Nanobody variants against a DUF924 domain-containing protein

The target was a DUF924 domain-containing protein from Gammaproteobacteria, possibly a single domain of it: MSTVPIKPTDILDYWYSDFMQKHWFASTPALDELALVIVLDQFPLNMFRGKPESFRTERKAIDVTLNALKKGFDKQLSKDRLSFLFMPLMHSEKLEEQDLSVALFHRYGLTGNIKFAEHHREIVRMYGRFPHRNAILGRKSIPAEIEYLASKDAFKG

The starting nanobody, numbered sequentially along the chain, was: EVQLVESGGGLVQPGGSLTLSCAASGFTFSFNSMAWYRQAPGKKRELVAYIFVFGITMYMKSVKGRFTISRDNAKNSVYLQMNSLRAEDTAVYYCAAYDSLGDAEYWGQGTLVTVSS

The predicted pose of the binder on its target:
């Protein structure tokens, strides 16, 4: 199989399945959910940068984070781990999830990431989405987004 | 200035072993995920192994069980132990780093691994 290309979606399914099969990281349900969030959120953003597949598992990562919060798993993790548990919310294009992101980073004193969480929320507040994703996702930019994307300080993901 | 410097590549016979190293500088290493990629001539660059900030590892199917990625945060280094090497493992191997925010990626210049009889 080393010579046969694997589609991006196949890679995500394989890596997710392999992770769960190994139980390499699992010592508690909270750590299992954290590891799952990291795989679903961090891996696609880095491995498929510039491609739509970067965002394919974003909703799933967000839902795992929300479920972990419902189960109180955030109260079982150290601050350095909490930043990663909450990270999918910072990548959401839903303002209510961005609001939750900012609230959680403040609540837990995750000072290294608060400015980034607020910045991500401001983008979604202003445009309803991340404009840098428009070209990647085949979405037409509106004039305000075109002006923003041409600016020196545009967030590019 | 961020730098990733690979070393350890070379010529090896099938079934042999090599250890690749990647020394990192210019960023907070412990807050970055690290990866090894490879690119054979005329082929797309492909992910070989990935190690997350907390030591969670993931491998492409074809190298699983033969390759091991590891990191030493004290030495700002990531390693790829390659065992049971095959001709199809011949490639330039690249070290990559990704910040946890998803904002930046960094690449090394690569190190050549040649597996030939």
């Amino acid at each position: 199989m080393s010579t046969v290309p694997i589609k991006p979606t196949d890679i995500l399914d394989y890596w997710y399945s392999d992770f769960m099969q190994k139980h390499w990281f699992a010592s508690t349900p909270a750590l299992d959910e954290l590891a799952l969030v990291i795989v679903l959120d961090q891996f696609p953003l880095n491995m498929f940068r510039g491609k739509p597949e970067s965002f394919r598992t974003e909703r799933k990562a967000i839902d795992v984070t929300l479920n972990a919060l419902k189960k109180g798993f955030d109260k079982q993790l150290s601050k350095d781990r909490l930043s990663f548990l909450f990270m999918p919310l910072m990548h959401s294009e839903k303002l209510e999830e961005q609001d939750l992101s900012v609230a959680l980073f403040h609540r837990y004193g995750l000072t290294g990431n608060i400015k980034f969480a607020e910045h991500h929320r401001e983008i979604v507040r202003m445009y309803g989405r991340f404009p840098h994703r428009n070209a990647i996702l085949g979405r037409k930019s509106i004039p305000a987004e075109i002006e923003y994307l041409a600016s020196k300080d545009a967030f590019k993901g | 200035e961020v730098q990733l410097v690979e070393s350890g590549g070379g010529l090896v016979q099938p079934g042999g072993s090599l250890t690749l190293s990647c020394a990192a500088s210019g960023f907070t290493f412990s807050f970055n995920s690290m990866a090894w990629y490879r690119q054979a001539p005329g082929k797309k660059r492909e992910l070989v192994a990935y190690i997350f900030v907390f030591g969670i590892t993931m491998y492409m199917k074809s190298v699983k069980g033969r390759f091991t990625i590891s990191r030493d945060n004290a030495k700002n280094s990531v390693y790829l132990q390659m065992n049971s090497l095959r001709a199809e493992d011949t490639a330039v191997y690249y070290c990559a780093a990704y910040d946890s925010l998803g904002d930046a990626e960094y690449w090394g210049q690569g190190t050549l691994v040649t597996v030939s009889s």

Every structure and every effect on binding described here was computed with a predictive model, and none was measured.

The first mutant combined Y98F, S100V, G102A and E105D in the binder's CDR3 and was predicted to diminish binding. Originally, Y98 lay against target N46 and M47, S100 and G102 made backbone hydrogen bonds to target Q42 and R49, respectively, and E105 also touched R49. The mutant could not be placed reliably, so no one substitution could be blamed.

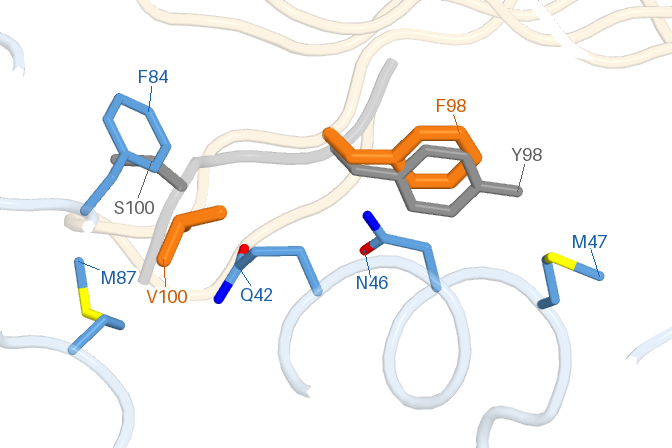
Binder S100V and Y98F near target Q42, N46, M47 and F84, with old side chains gray, new ones orange and target residues blue. Each close-up shows one of several predicted models, with close polar atoms joined by dashes; a bond that most other predictions lack is treated as absent in the text.

Y98G alone was predicted to diminish binding sharply. Glycine removed the ring that had covered target N46 and M47 and may also have loosened CDR3, although there was no dependable complex to confirm either idea.

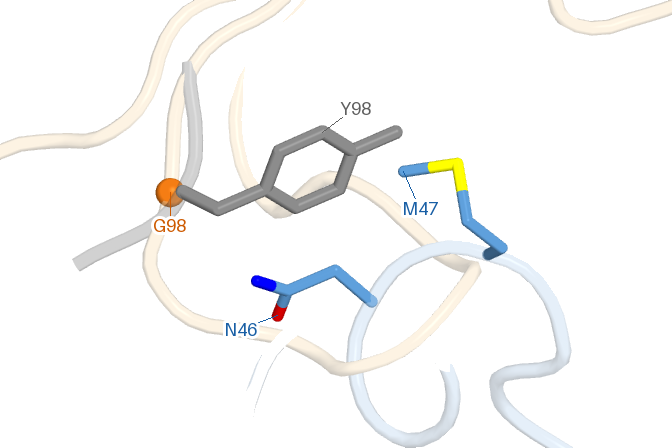
Binder Y98G, overlaid on the earlier pose, beside target N46 and M47.

In CDR2, F52G greatly diminished predicted binding. Binder F52 had rested on a largely hydrophobic helical patch formed by target I38, V39, Q42 and F43. The mutant's position was uncertain, but losing the ring probably left that patch uncovered.

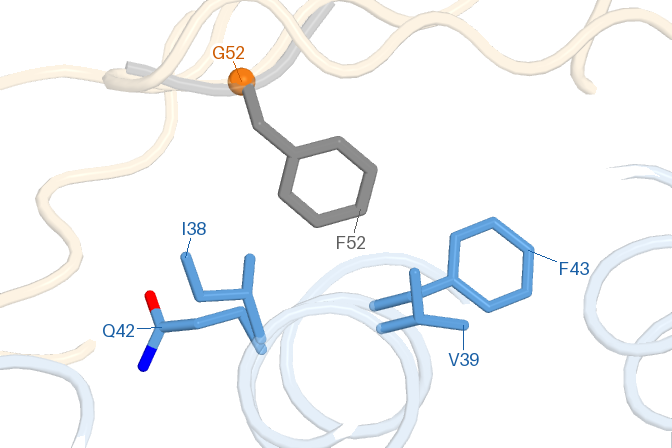
Binder F52G, overlaid on the earlier pose, with target I38, V39, Q42 and F43.

The CDR2 set F52L, I56Y, M58D and Y59N was expected to diminish binding severely. Besides shrinking F52, it enlarged I56, which had met target F19 and A35, and replaced M58, which had met target W15 and V39. Burying an aspartate there would plausibly be costly, but no trustworthy arrangement emerged.

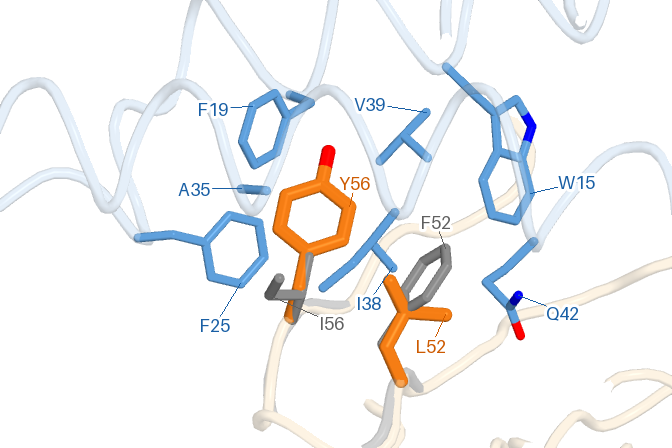
Binder F52L and I56Y, superimposed on the earlier pose, near target F19, A35, I38 and V39.

Combining N32Y in CDR1 with L101N, D103Y and A104P in CDR3 strongly diminished modelled binding. Binder L101 had contacted target M87 and F116, and D103 target F155, while N32 and A104 had little or no contact. Proline may have distorted the loop, or the CDR1 tyrosine crowded its neighbours, but the binding mode was unresolved.

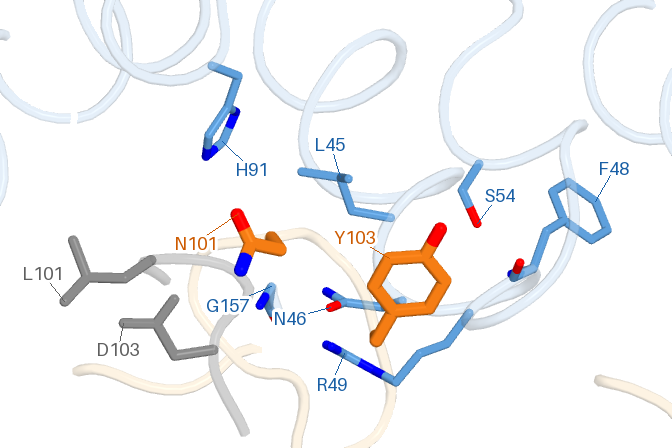
Binder L101N and D103Y, overlaid on the earlier pose, near target N46, R49, H91 and G157.

A mutant carrying M58F, Y98F, G102E and A104P was predicted to diminish binding markedly. It replaced the flexible methionine beside target W15 and V39 with a rigid ring and restricted the CDR3 backbone near target R49. Without a reliable structure, either remained a possible cause.

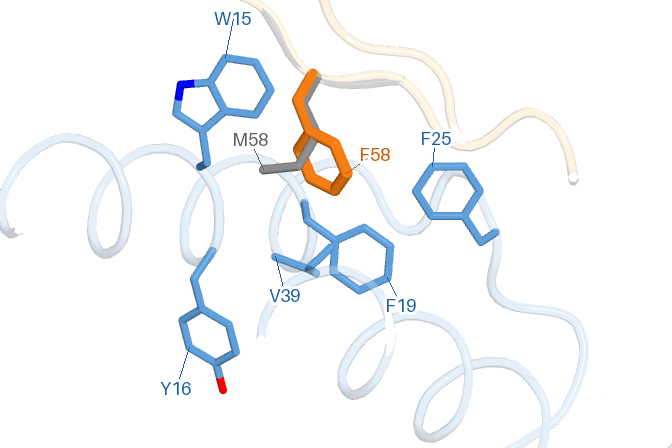
Binder M58F, superimposed on the earlier pose, among target W15, Y16, F19 and V39.

With Y50F, V53L, G55D and I56Q in CDR2, computed binding was much diminished. The complex was poorly defined, but Y50F removed the hydroxyl that probably bonded to target N46, and I56Q put a polar amide where isoleucine had met nonpolar target F19 and A35.

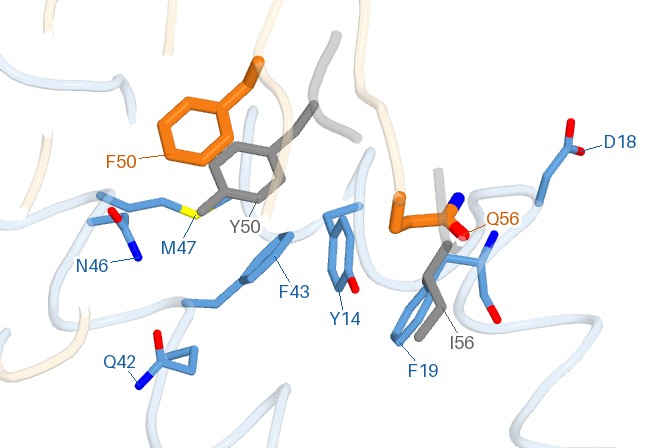
Binder I56Q and Y50F with target F19, F43, N46 and M47.

Y98F by itself was predicted to diminish binding. The ring still reached target N46 but lost M47, while binder L47 lost target F43 and binder F52 lost target V39 and F43. The hydroxyl therefore seemed to help seat the wider interface, although keeping the ring cost less than glycine had. The starting nanobody remained the best design so far.

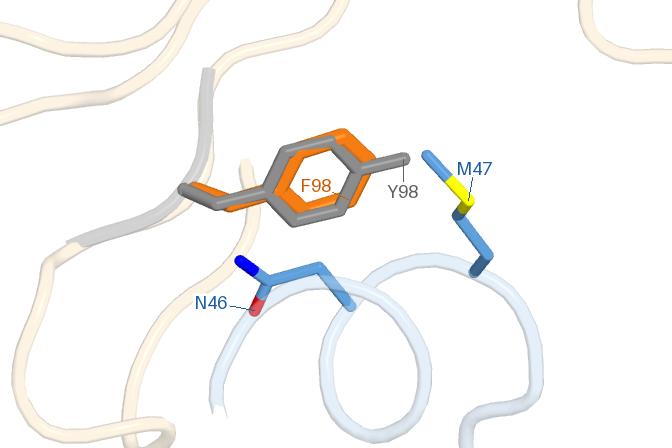
Binder Y98F beside target N46 and M47.

The CDR3 substitution L101N was predicted to boost binding, and this mutant became the best design so far. Asparagine kept the backbone hydrogen bond to target H91 and the contact with F116, while trading M87 for M90. Elsewhere, binder M58 gained target F19, binder Y59 gained a backbone hydrogen bond to target D18, and binder Y50 lost target M47. The benefit may have come from this resettling, since the nonpolar neighbours offered no obvious reason to prefer an amide.

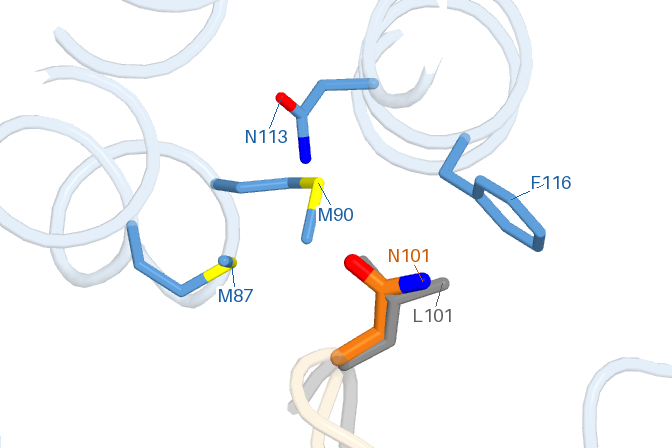
Binder L101N among target M87, M90, N113 and F116.

On that background, V53P, S100P, N101L and D103Y together boosted predicted binding and were carried forward. The restored leucine touched target M87, M90 and F116, and both prolines stayed against target F84. Whereas binder D103 had met only target F155, tyrosine lay against H120, F155 and G157, hydrogen-bonded to H120 and made a backbone hydrogen bond to R49. Its large ring and polar tip made it the likeliest contributor, though it was never tested alone.

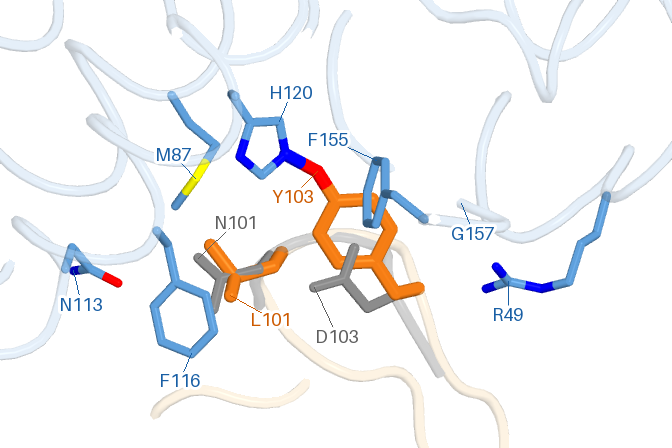
Binder N101L and D103Y with target R49, M87, F116, H120 and F155.

F31T in CDR1 left predicted binding essentially unchanged and was not adopted. Phenylalanine had leaned on target D80 and F84, whereas threonine only grazed F84, suggesting that those contacts added little.

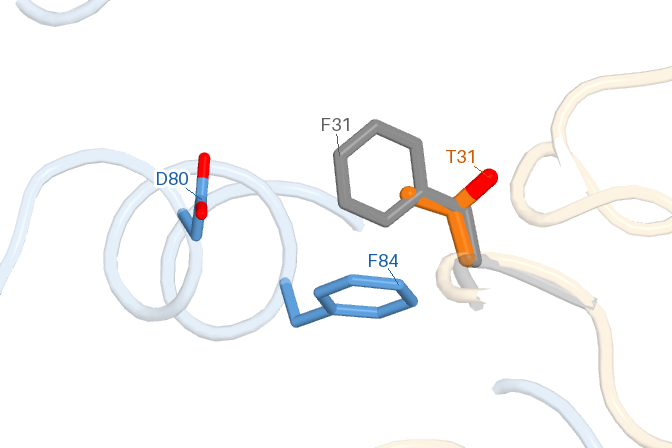
Binder F31T near target D80 and F84.

Nearby, S33T was predicted to diminish binding steeply. Serine had only brushed target N46, but threonine pressed against it and the nanobody shifted. Binder L47 lost target F43 and M47, and binder Y50 lost F43, despite new contacts such as binder I56 with F43. The added methyl group apparently did not fit without displacing the interface.

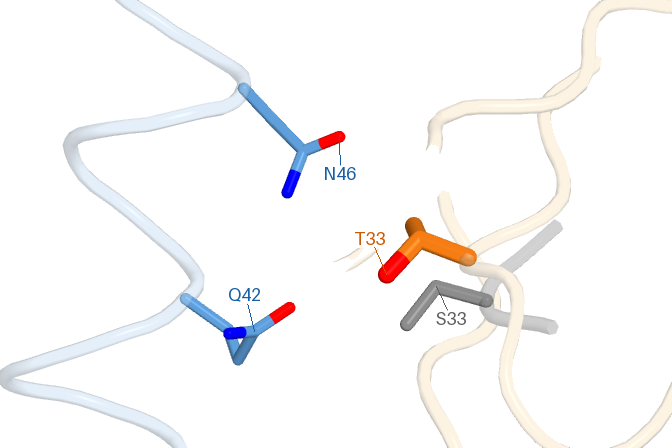
Binder S33T beside target Q42 and N46.

Together, T57W, Y59F, Y98T and Y103D heavily diminished modelled binding. The set removed the side chain of T57, which had hydrogen-bonded to target K22, and both CDR3 rings, which had covered target N46 and the H120 and F155 patch. Those losses could explain the result, but the mutant had no well-defined placement.

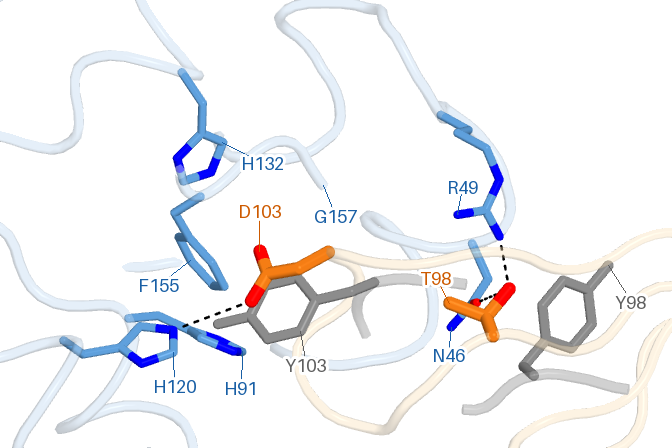
Binder Y103D and Y98T with target N46, R49, H120 and F155.

Y59W in CDR2 was expected to diminish binding substantially. Tyrosine had made backbone hydrogen bonds to target Y14 and D18 and rested on K22, whereas tryptophan merely skimmed Y14 and W15. The salt bridge from binder K64 to target D18 also disappeared, so the bulkier ring probably pushed this edge of the interface apart.

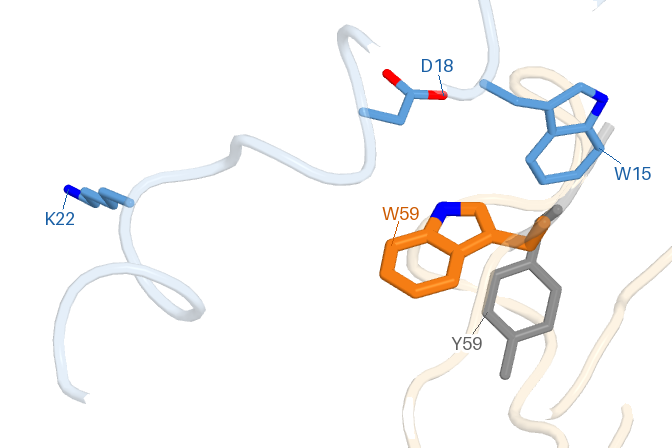
Binder Y59W near target W15, D18 and K22.

The combination of F31T, Y50N, P53V and P100S was predicted to boost binding and became the best design so far. Binder N50 preserved the tyrosine's contact with target F43 and its hydrogen bond to N46. Binder S33 now also bonded to N46, framework Y37 bonded to its backbone, and binder F54 reached target L34. The restored V53 and S100 stayed on target F84, although position 100 lost its backbone bond to target Q42. A smaller residue at 50 may have let polar groups gather around target N46, but its effect was not isolated.

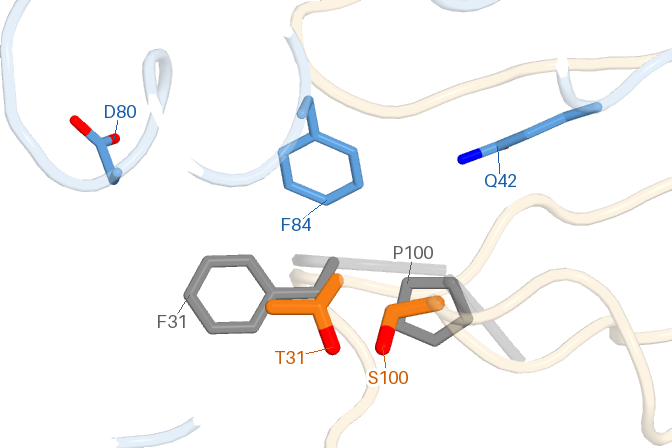
Binder P100S and F31T with target Q42, D80 and F84.

Introducing F52T, F54R, I56W and T57F into CDR2 drastically diminished computed binding. Binder F52, F54 and I56 had covered a hydrophobic surface including target W24, F25, L34, I38 and F43. No credible complex formed, but threonine would cover less of that surface, and arginine would bring a like charge toward target R81.

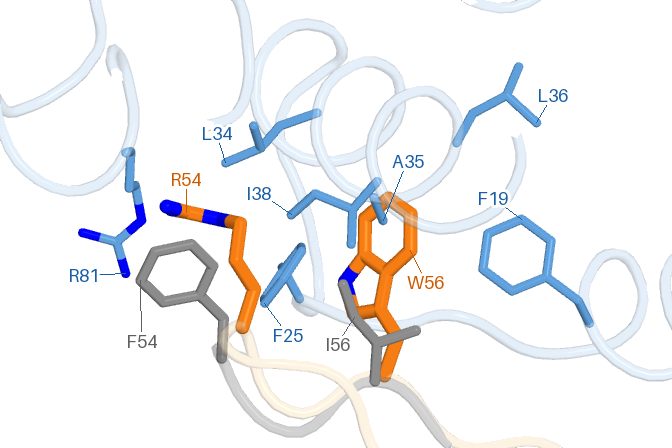
Binder I56W and F54R, overlaid on the earlier pose, near target F25, L34, I38 and R81.

E105D in CDR3 was predicted to diminish binding greatly. Glutamate had lain along target R49 and formed a salt bridge with it. Aspartate kept the charge but was one methylene shorter, so reach probably mattered, although the mutant's geometry remained uncertain.

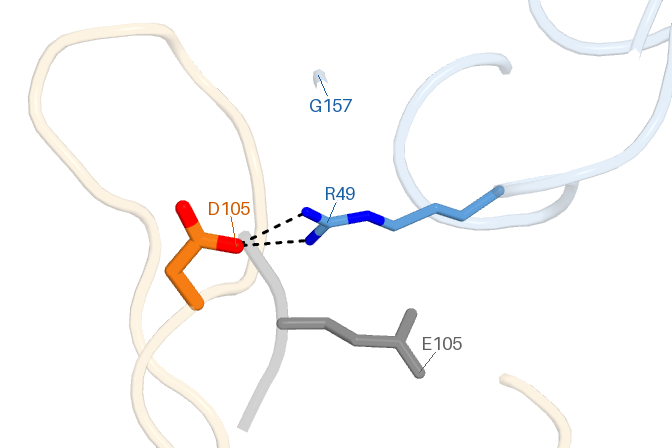
Binder E105D beside target R49 and G157.

For the mutant with N50Y, Y98F, Y103D and A104P, predicted binding was severely diminished. Binder Y98 had hydrogen-bonded to the backbone of target N46, which a phenylalanine side chain could not do, and aspartate was unlikely to replace Y103 against target H120 and F155. The complex was too uncertain to separate these effects.

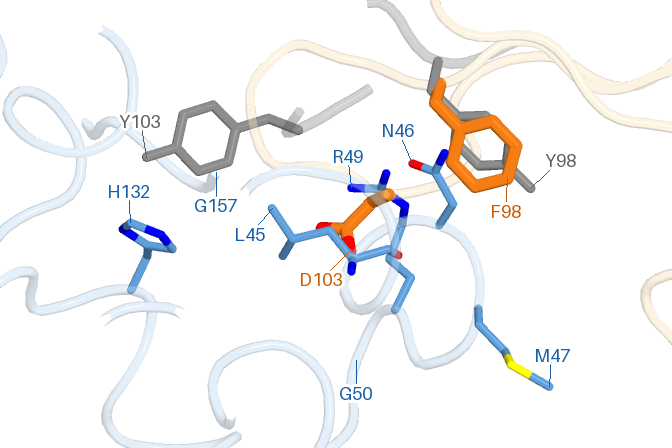
Binder Y103D and Y98F, superimposed on the earlier pose, near target N46, M47, R49 and G157.

The best design overall came from the F31T, Y50N, P53V and P100S mutant and differed from the start by F31T, Y50N and D103Y. It had a confidently modelled interface and was predicted to bind far better than the starting nanobody: EVQLVESGGGLVQPGGSLTLSCAASGFTFSTNSMAWYRQAPGKKRELVANIFVFGITMYMKSVKGRFTISRDNAKNSVYLQMNSLRAEDTAVYYCAAYDSLGYAEYWGQGTLVTVSS

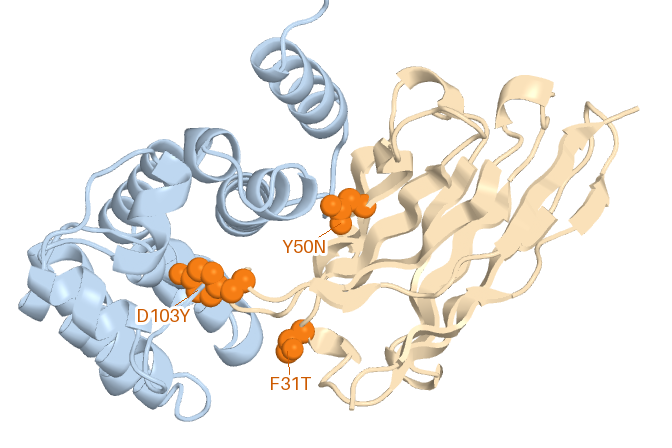
The final complex, with the target pale blue, the binder pale orange and side chains that differ from the start as orange spheres.

Overall, the predictions favored a hydrophobic CDR2 face, with an aromatic ring at binder position 52 against target I38, V39 and F43, flanked by nonpolar binder L47, F54, I56 and M58. Around target N46 they favored hydrogen-bonding partners: a small serine at binder 33, tyrosine at 98 and, in the best combination, asparagine at 50. In CDR3, the best design placed tyrosine at 103 against target H120 and F155 and a full-length glutamate at 105 against target R49. Binder position 31 accepted phenylalanine or threonine, and 101 accepted leucine or asparagine, both retaining the backbone bond to target H91. The predictions argued against removing the binder's rings at 52 or 98, dropping the hydroxyl at 98, adding bulk at 33 or 59, and shortening 105. Every mutant containing A104P also fared poorly, though always alongside other substitutions.